Minibinder mutants against Roseomonas thioredoxin

The target is thiol reductase thioredoxin from Roseomonas.

Target sequence: MASIIAFSAFGRLPMRPVTDPELDSVLAESAPGEVSILYLWGSRCADCDAVRTALRSKPESFRWPGVRWLESDLRDDLRLATRFGLLGIPAFLIFAGRRPRGRITGWPGVPTFTRLVGEQLQRLH

Starting binder sequence: MKKISIREALSQPVEPVYVPEDERDRVIQQELDDGEYVVYYDRKTGEIYISEKSEAEEVIKYLKA

Backbone model:
């Protein structure tokens, strides 16, 4: 717990690293009504650098009640990309419990990203 | 249209967009930032293609046939 929060490369936003074999059990741990956002990223990704900057400068823009963050580094492990048919990074997969509900591909900037996530959270209630 | 690898697909600078998850959609499409090209993922075969945007209607018709 503390080491993830204290040393996250994503600023002060805690993100749990997951791999493809772990994902189903991690999603099964979801509390009732909990949404998981899985951030998929890699190296040599300018938009991933923009995401990192936004997370460090505006961490509260990425916090919603009932939302937890997962992340996966795709540099040497492409199984999640294959599983979900990713056609680019960064990508943000949105799960209600274990059920995938949608994705945001690319980085549209903080105002657009938070609006899109907020809209999906409203649809899930 | 041309087949590409998943690693090539992931290197593309994609158009930022929300995509709802609907398993009935056999082909996922993603436009590249410059608007000249589109990348396609065929859920049935697991294959990935790239084409010029002007060809997109024809490519989708072919992939869903």
């Amino acid at each position: 717990m503390a080491s993830i929060i204290a040393f996250s490369a994503f600023g002060r936003l805690p993100m749990r690293p997951v791999t493809d074999p772990e994902l189903d059990s991690v999603l099964a741990e979801s509390a009732p009504g909990e949404v998981s956002i899985l951030y998929l990223w890699g190296s040599r990704c300018a938009d991933c650098d923009a995401v990192r900057t936004a997370l460090r400068s505006k961490p509260e823009s990425f916090r919603w009640p009932g939302v937890r963050w997962l992340e996966s580094d795709l540099r040497d492990d492409l199984r999640l990309a294959t599983r979900f048919g990713l056609l680019g990074i960064p990508a943000f997969l949105i799960f209600a419990g274990r059920r995938p509900r949608g994705r945001i591909t690319g980085w549209p900037g903080v105002p657009t990203f938070t609006r899109l996530v907020g809209e999906q959270l409203q649809r899930l209630h | 249209m041309k087949k590409i690898s998943i690693r090539e697909a992931l290197s593309q600078p994609v158009e930022p967009v929300y995509v709802p998850e609907d398993e009935r959609d056999r082909v996922i499409q993603q436009e590249l930032d410059d608007g000249e090209y589109v990348v396609y993922y065929d859920r049935k075969t697991g294959e990935i293609y790239i084409s010029e945007k002007s060809e997109a209607e024809e490519v989708i018709k072919y992939l869903k046939a």

All structures and mutation effects described here come from computation, and none has been measured experimentally.

The first mutant, Leu10His, changes a leucine in the binder's first helix that rests against target Ala81, Leu86 and Gly88. It is predicted to be strongly affinity-reducing. No reliable bound structure emerges, probably because a polar imidazole suits this nonpolar patch poorly. The starting binder remains the parent sequence, the best design so far, on which each mutant is built.

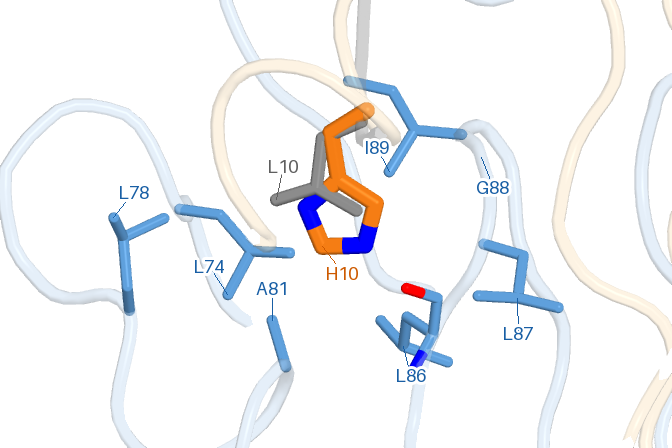
Leu10His overlaid on the parent's pose near target Ala81, Leu86 and Gly88, with the old side chain gray, the new one orange and target residues blue. The close-ups each come from a single predicted structure, whose polar contacts are dashed; the text counts only contacts that most of the models share.

Tyr18Arg replaces a tyrosine in the binder's first strand that contacts target Gly102, Arg103, Ile104, Leu116 and Gln120, and hydrogen-bonds to Gln120 and the Arg101 backbone. The prediction is greatly impaired binding. The mutant cannot be placed with confidence. Losing the ring and bringing a positive charge near target Arg103 may both contribute.

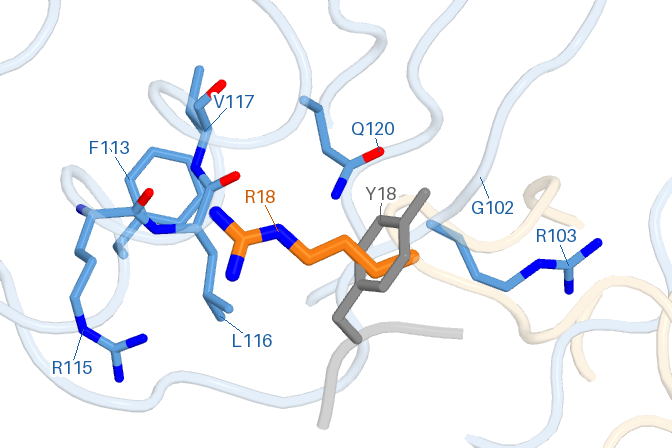
Tyr18Arg overlaid on the parent's pose, with target Arg103, Leu116 and Gln120.

Tyr40Asn alters a tyrosine in the binder's third strand that only grazes target Leu87. This variant is expected to be a much weaker binder than the parent sequence. Its binding mode is uncertain, and so marginal a contact does not explain the loss. The tyrosine may instead support the binder's own fold.

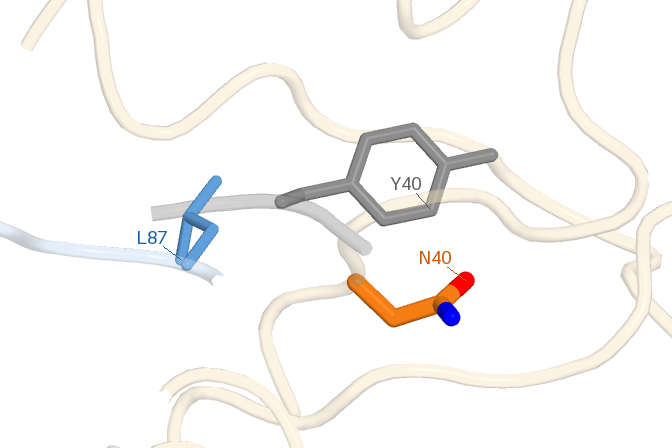
Tyr40Asn overlaid on the parent's pose beside target Leu87.

Tyr18Leu puts an aliphatic side chain where the binder's tyrosine spans the target strand around Ile104 and the helix bearing Leu116. Its computed affinity is far lower than that of the parent sequence. No dependable complex is obtained, suggesting that hydrophobicity alone cannot replace the ring and its hydrogen-bonding hydroxyl.

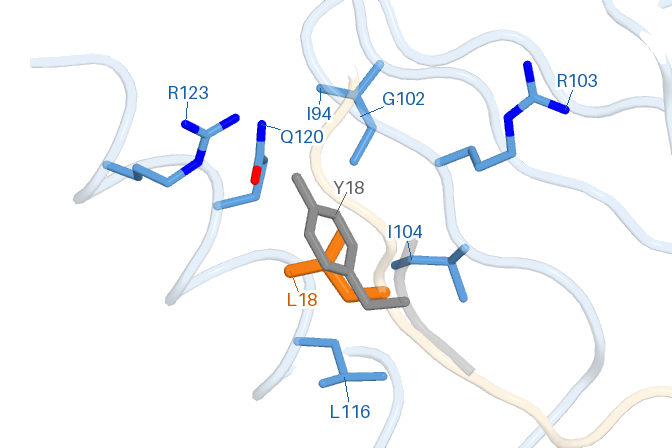
Tyr18Leu with target Ile104, Leu116 and Gln120.

Leu10Met lengthens the binder's helix residue that meets target Ala81, Leu86 and Gly88. The prediction classes it as affinity-reducing, though less severely than Leu10His. Its placement is unresolved. Methionine keeps the nonpolar character, but the patch seems to prefer leucine's branched shape.

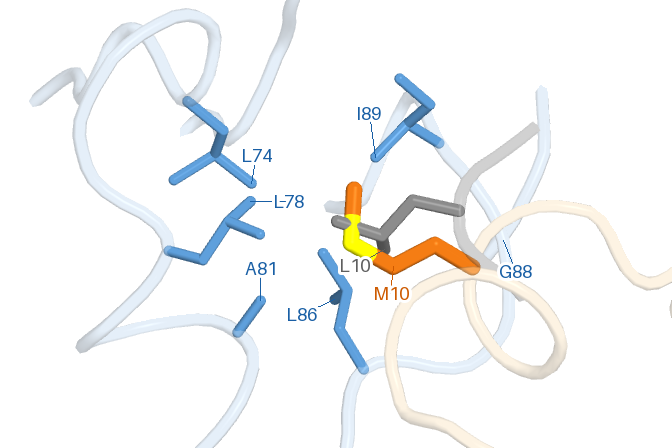
Leu10Met with target Ala81, Leu86 and Gly88.

Gln12Ser shortens a binder loop residue that brushes target Gly88. Modelled binding is severely impaired. No clear bound arrangement is found, and the glutamine's faint contact does not account for the result.

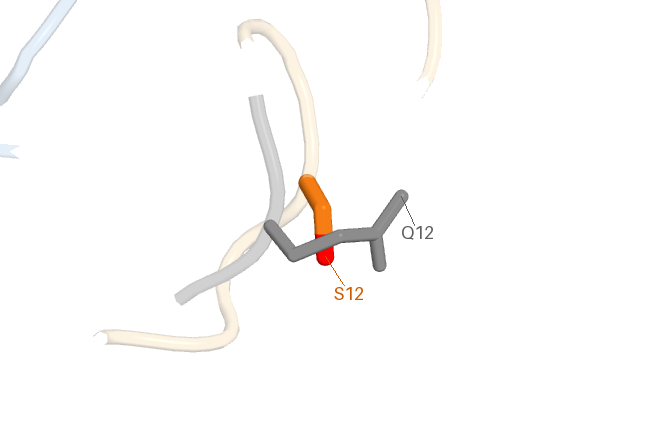
Gln12Ser overlaid on the parent's pose, with no target residue close enough to draw.

Tyr41Leu exchanges a ring in the binder's third strand that lies against target Gly85 and Leu87. The variant is predicted to bind much more weakly than the parent sequence. Its contacts cannot be assigned reliably. A flat ring plausibly covers the target backbone at Gly85 better than leucine can.

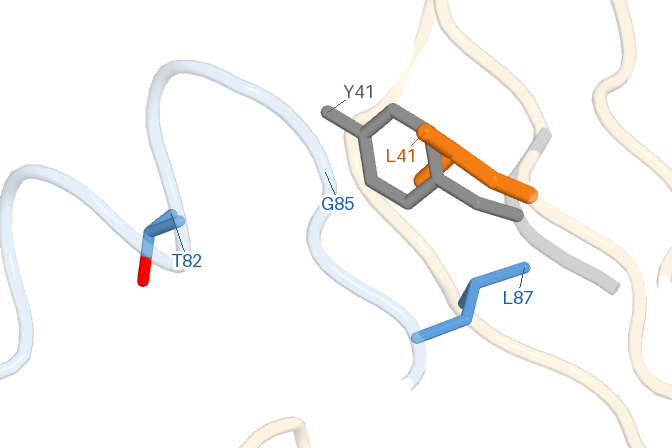
Tyr41Leu with target Thr82, Gly85 and Leu87.

Gln12Asp places a negative charge at the binder loop position that skims target Gly88. Its expected affinity is far below the parent's. The bound geometry is again uncertain. Serine and aspartate are both shorter than glutamine, so the loop may need the longer side chain to hold its shape.

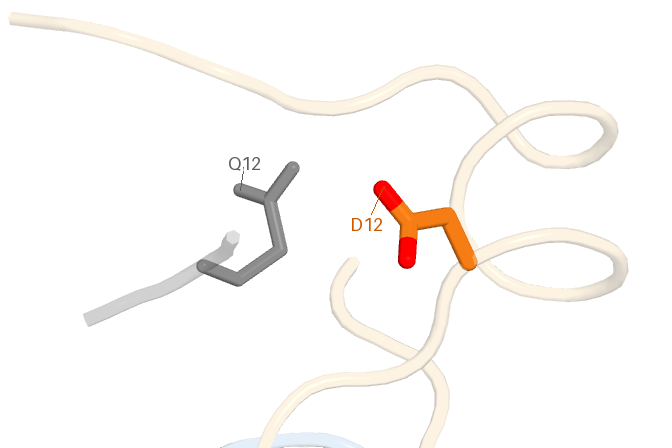
Gln12Asp overlaid on the parent's pose, with no target residue near enough to show.

Ile28Val trims a methyl group from a residue in the binder's second strand that touches target Leu87. The mutation is computed to be strongly affinity-reducing. There is no trustworthy complex to inspect, but the trim may leave a gap beside Leu87 or within the binder.

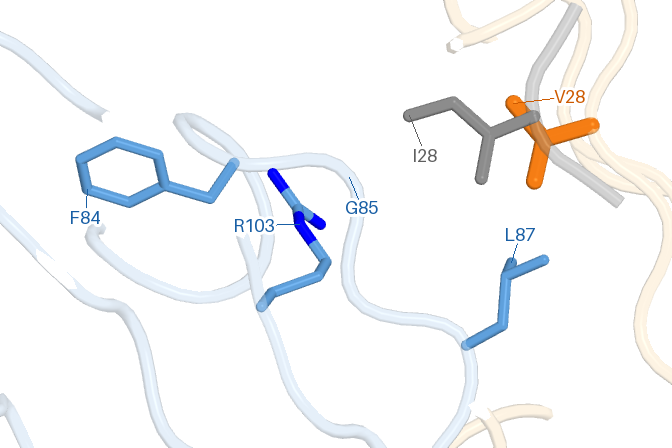
Ile28Val with target Phe84, Gly85, Leu87 and Arg103.

Tyr40Val puts a strand-favoring residue at the binder's third-strand position on the fringe of target Leu87. Predicted binding is greatly impaired. The mutant has no well-defined placement. Since neither asparagine nor valine substitutes, the large ring may matter to the fold.

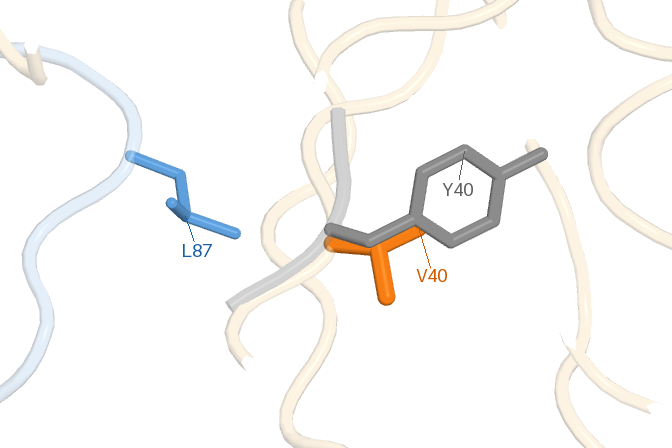
Tyr40Val overlaid on the parent's pose beside target Leu87.

Gln30Met replaces a glutamine in the binder's second strand that leans on target Leu87 and hydrogen-bonds to Thr105. This variant is modelled as a far weaker binder than the parent sequence. Its interface is unresolved. Methionine is similar in length but lacks the amide, which points to a need for the hydrogen bond.

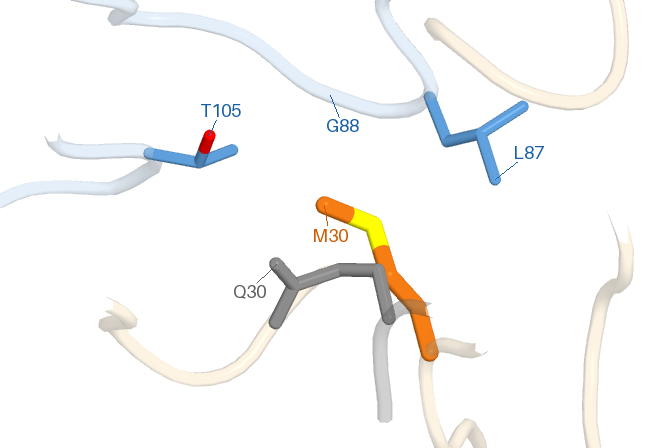
Gln30Met with target Leu87, Gly88 and Thr105.

Glu21Trp changes a binder loop glutamate that contacts target Pro100 and Arg101, pairs its backbone with that of Arg101, and forms a salt bridge with Arg103. Its predicted affinity is far higher than that of the parent sequence. The tryptophan gives up the salt bridge, keeps the other interactions and reaches target Phe84. Elsewhere, binder Leu10 and Ile48 gain contact with target Leu87, Leu10 leaves target Ala81, and binder Arg43 no longer sits near the like-charged target Arg103. Burying an indole against phenylalanine and proline probably outweighs the lost charge pair. This mutant becomes the parent sequence.

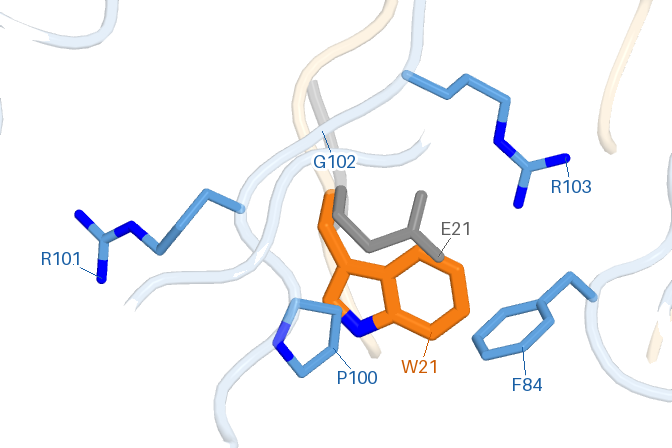
Glu21Trp with target Phe84, Pro100, Arg101 and Arg103.

Gln30Glu turns the binder's second-strand amide, which in this parent sits against target Leu87 and Thr105, into a carboxylate. It is predicted to be strongly affinity-reducing. No convincing bound structure results. Taken with Gln30Met, this suggests that the site needs a polar but uncharged group, perhaps a hydrogen-bond donor.

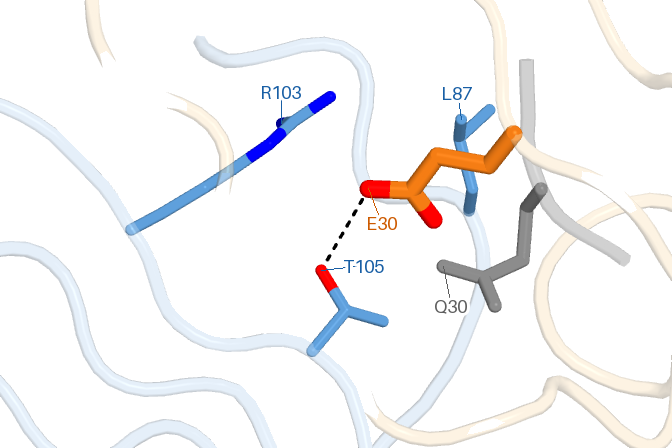
Gln30Glu with target Leu87, Arg103 and Thr105.

Asp33Arg reverses the charge of a binder loop residue that has no consistent target contact. The calculation indicates improved binding. The arginine forms a salt bridge with Asp47 on a target helix, likely adding attraction where aspartate offered none. The mutation joins Glu21Trp in the parent sequence.

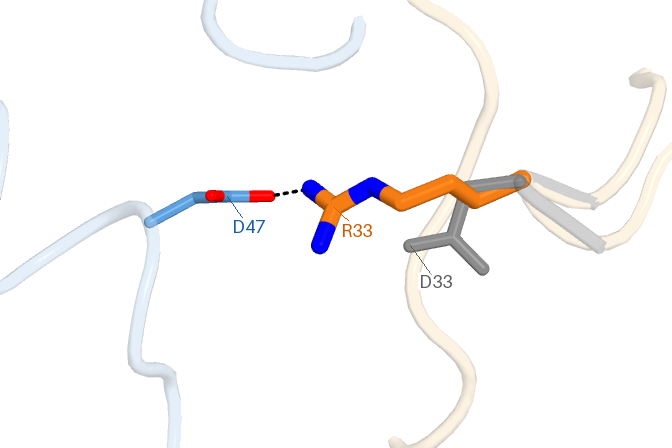
Asp33Arg with target Asp47.

Glu15Asn removes a charge from a binder loop residue that lightly touches target Thr105. In predicted binding, this variant is about the same as the parent sequence. The asparagine makes equally slight contact, so the side chain seems to contribute little. The mutation is not carried forward.

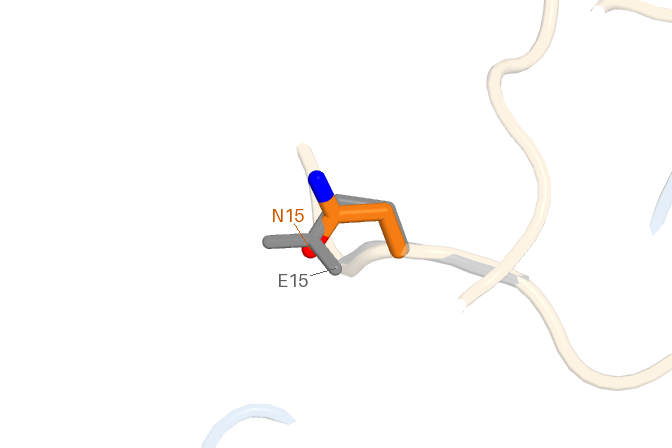
Glu15Asn, with no target residue close enough to draw.

Tyr18Gln substitutes a flexible amide for the binder's first-strand ring, which lies across target Gly102, Arg103, Ile104 and Leu116 and hydrogen-bonds to Arg101 and Gln120. Its computed affinity is far lower than the parent's. The glutamine retains only the contacts with Ile104 and Leu116, and the hydrogen bonds are gone. Binder Trp21 picks up target Leu93 and Gly102, and binder Ile28 meets target Leu87, but these gains do not compensate. Like arginine and leucine, glutamine apparently cannot supply both a broad face and a well-placed polar tip.

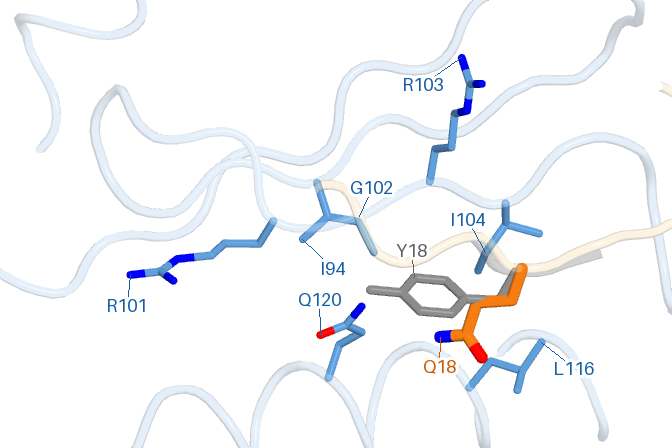
Tyr18Gln with target Arg101, Ile104, Leu116 and Gln120.

Arg33Lys swaps the basic group of the binder loop residue paired with target Asp47. The prediction classes it as roughly affinity-neutral. Lysine keeps the salt bridge, suggesting that positive charge matters more here than the group carrying it. The parent sequence retains arginine.

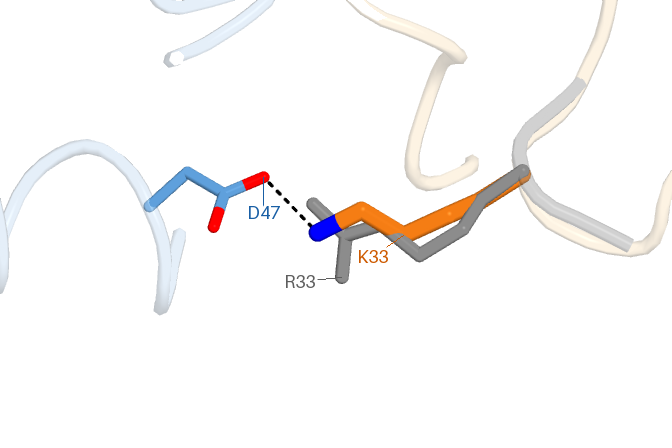
Arg33Lys with target Asp47.

Ala9Leu enlarges a residue in the binder's first helix that scarcely reaches target Leu87. Modelled binding is greatly impaired. The new leucine and binder Ile28 now press against Leu87, while binder Leu10 and Ile48 lose contact with it. The extra bulk probably displaces a better arrangement around this target side chain.

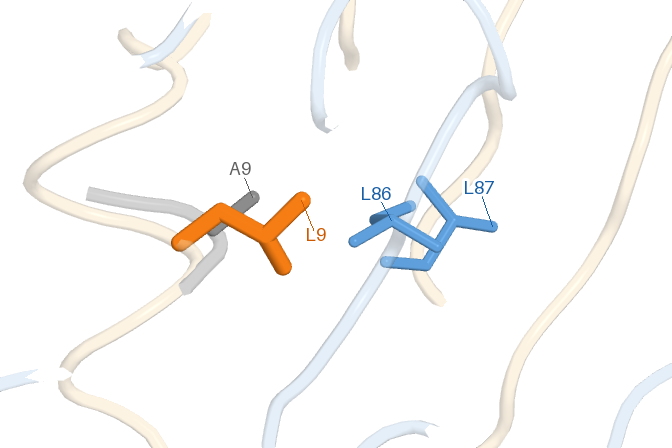
Ala9Leu with target Leu86 and Leu87.

Pro16Ile replaces the loop proline just before the binder's first strand, which nestles against target Gly106, Trp107 and Pro108. This variant is expected to be a much weaker binder than the parent sequence. Its position on the target is uncertain. Proline likely provides both a compact fit and a rigid lead into the strand.

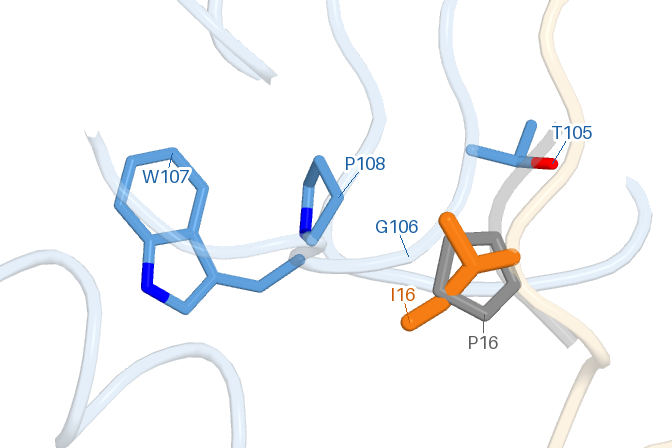
Pro16Ile with target Gly106, Trp107 and Pro108.

The best design overall is Glu21Trp/Asp33Arg, which is predicted to bind far better than the starting binder and has a confidently modelled interface.

Final binder sequence: MKKISIREALSQPVEPVYVPWDERDRVIQQELRDGEYVVYYDRKTGEIYISEKSEAEEVIKYLKA

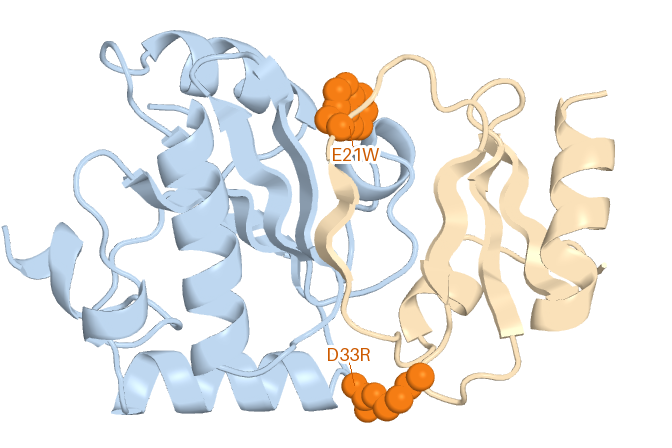
The final complex, with the target pale blue, the binder pale orange and the Glu21Trp/Asp33Arg side chains as orange spheres.

The predictions favor a binder whose backbone at Val17, Val19 and Trp21 pairs with target Thr105, Arg103 and Arg101, respectively. Along this stretch they favor rings: Pro16 against target Trp107 and its neighbors, Tyr18 reaching target Leu116 and Gln120, and a large aromatic at position 21 against target Phe84 and Pro100. Target Leu87 is best enclosed by binder Leu10, Val39, Tyr41 and Ile48, together with the neutral amide of Gln30, which hydrogen-bonds to target Thr105. Arginine or lysine at binder position 33 adds a salt bridge to target Asp47, and position 15 tolerates asparagine.

The predictions disfavor nonaromatic replacements for binder Tyr18 or Tyr41, histidine or methionine at position 10, isoleucine at 16, valine at 28, an acidic or nonpolar residue at 30, and added bulk at 9. They also favor keeping binder Gln12 and Tyr40, whose replacement is computed to be costly even though they hardly touch the target.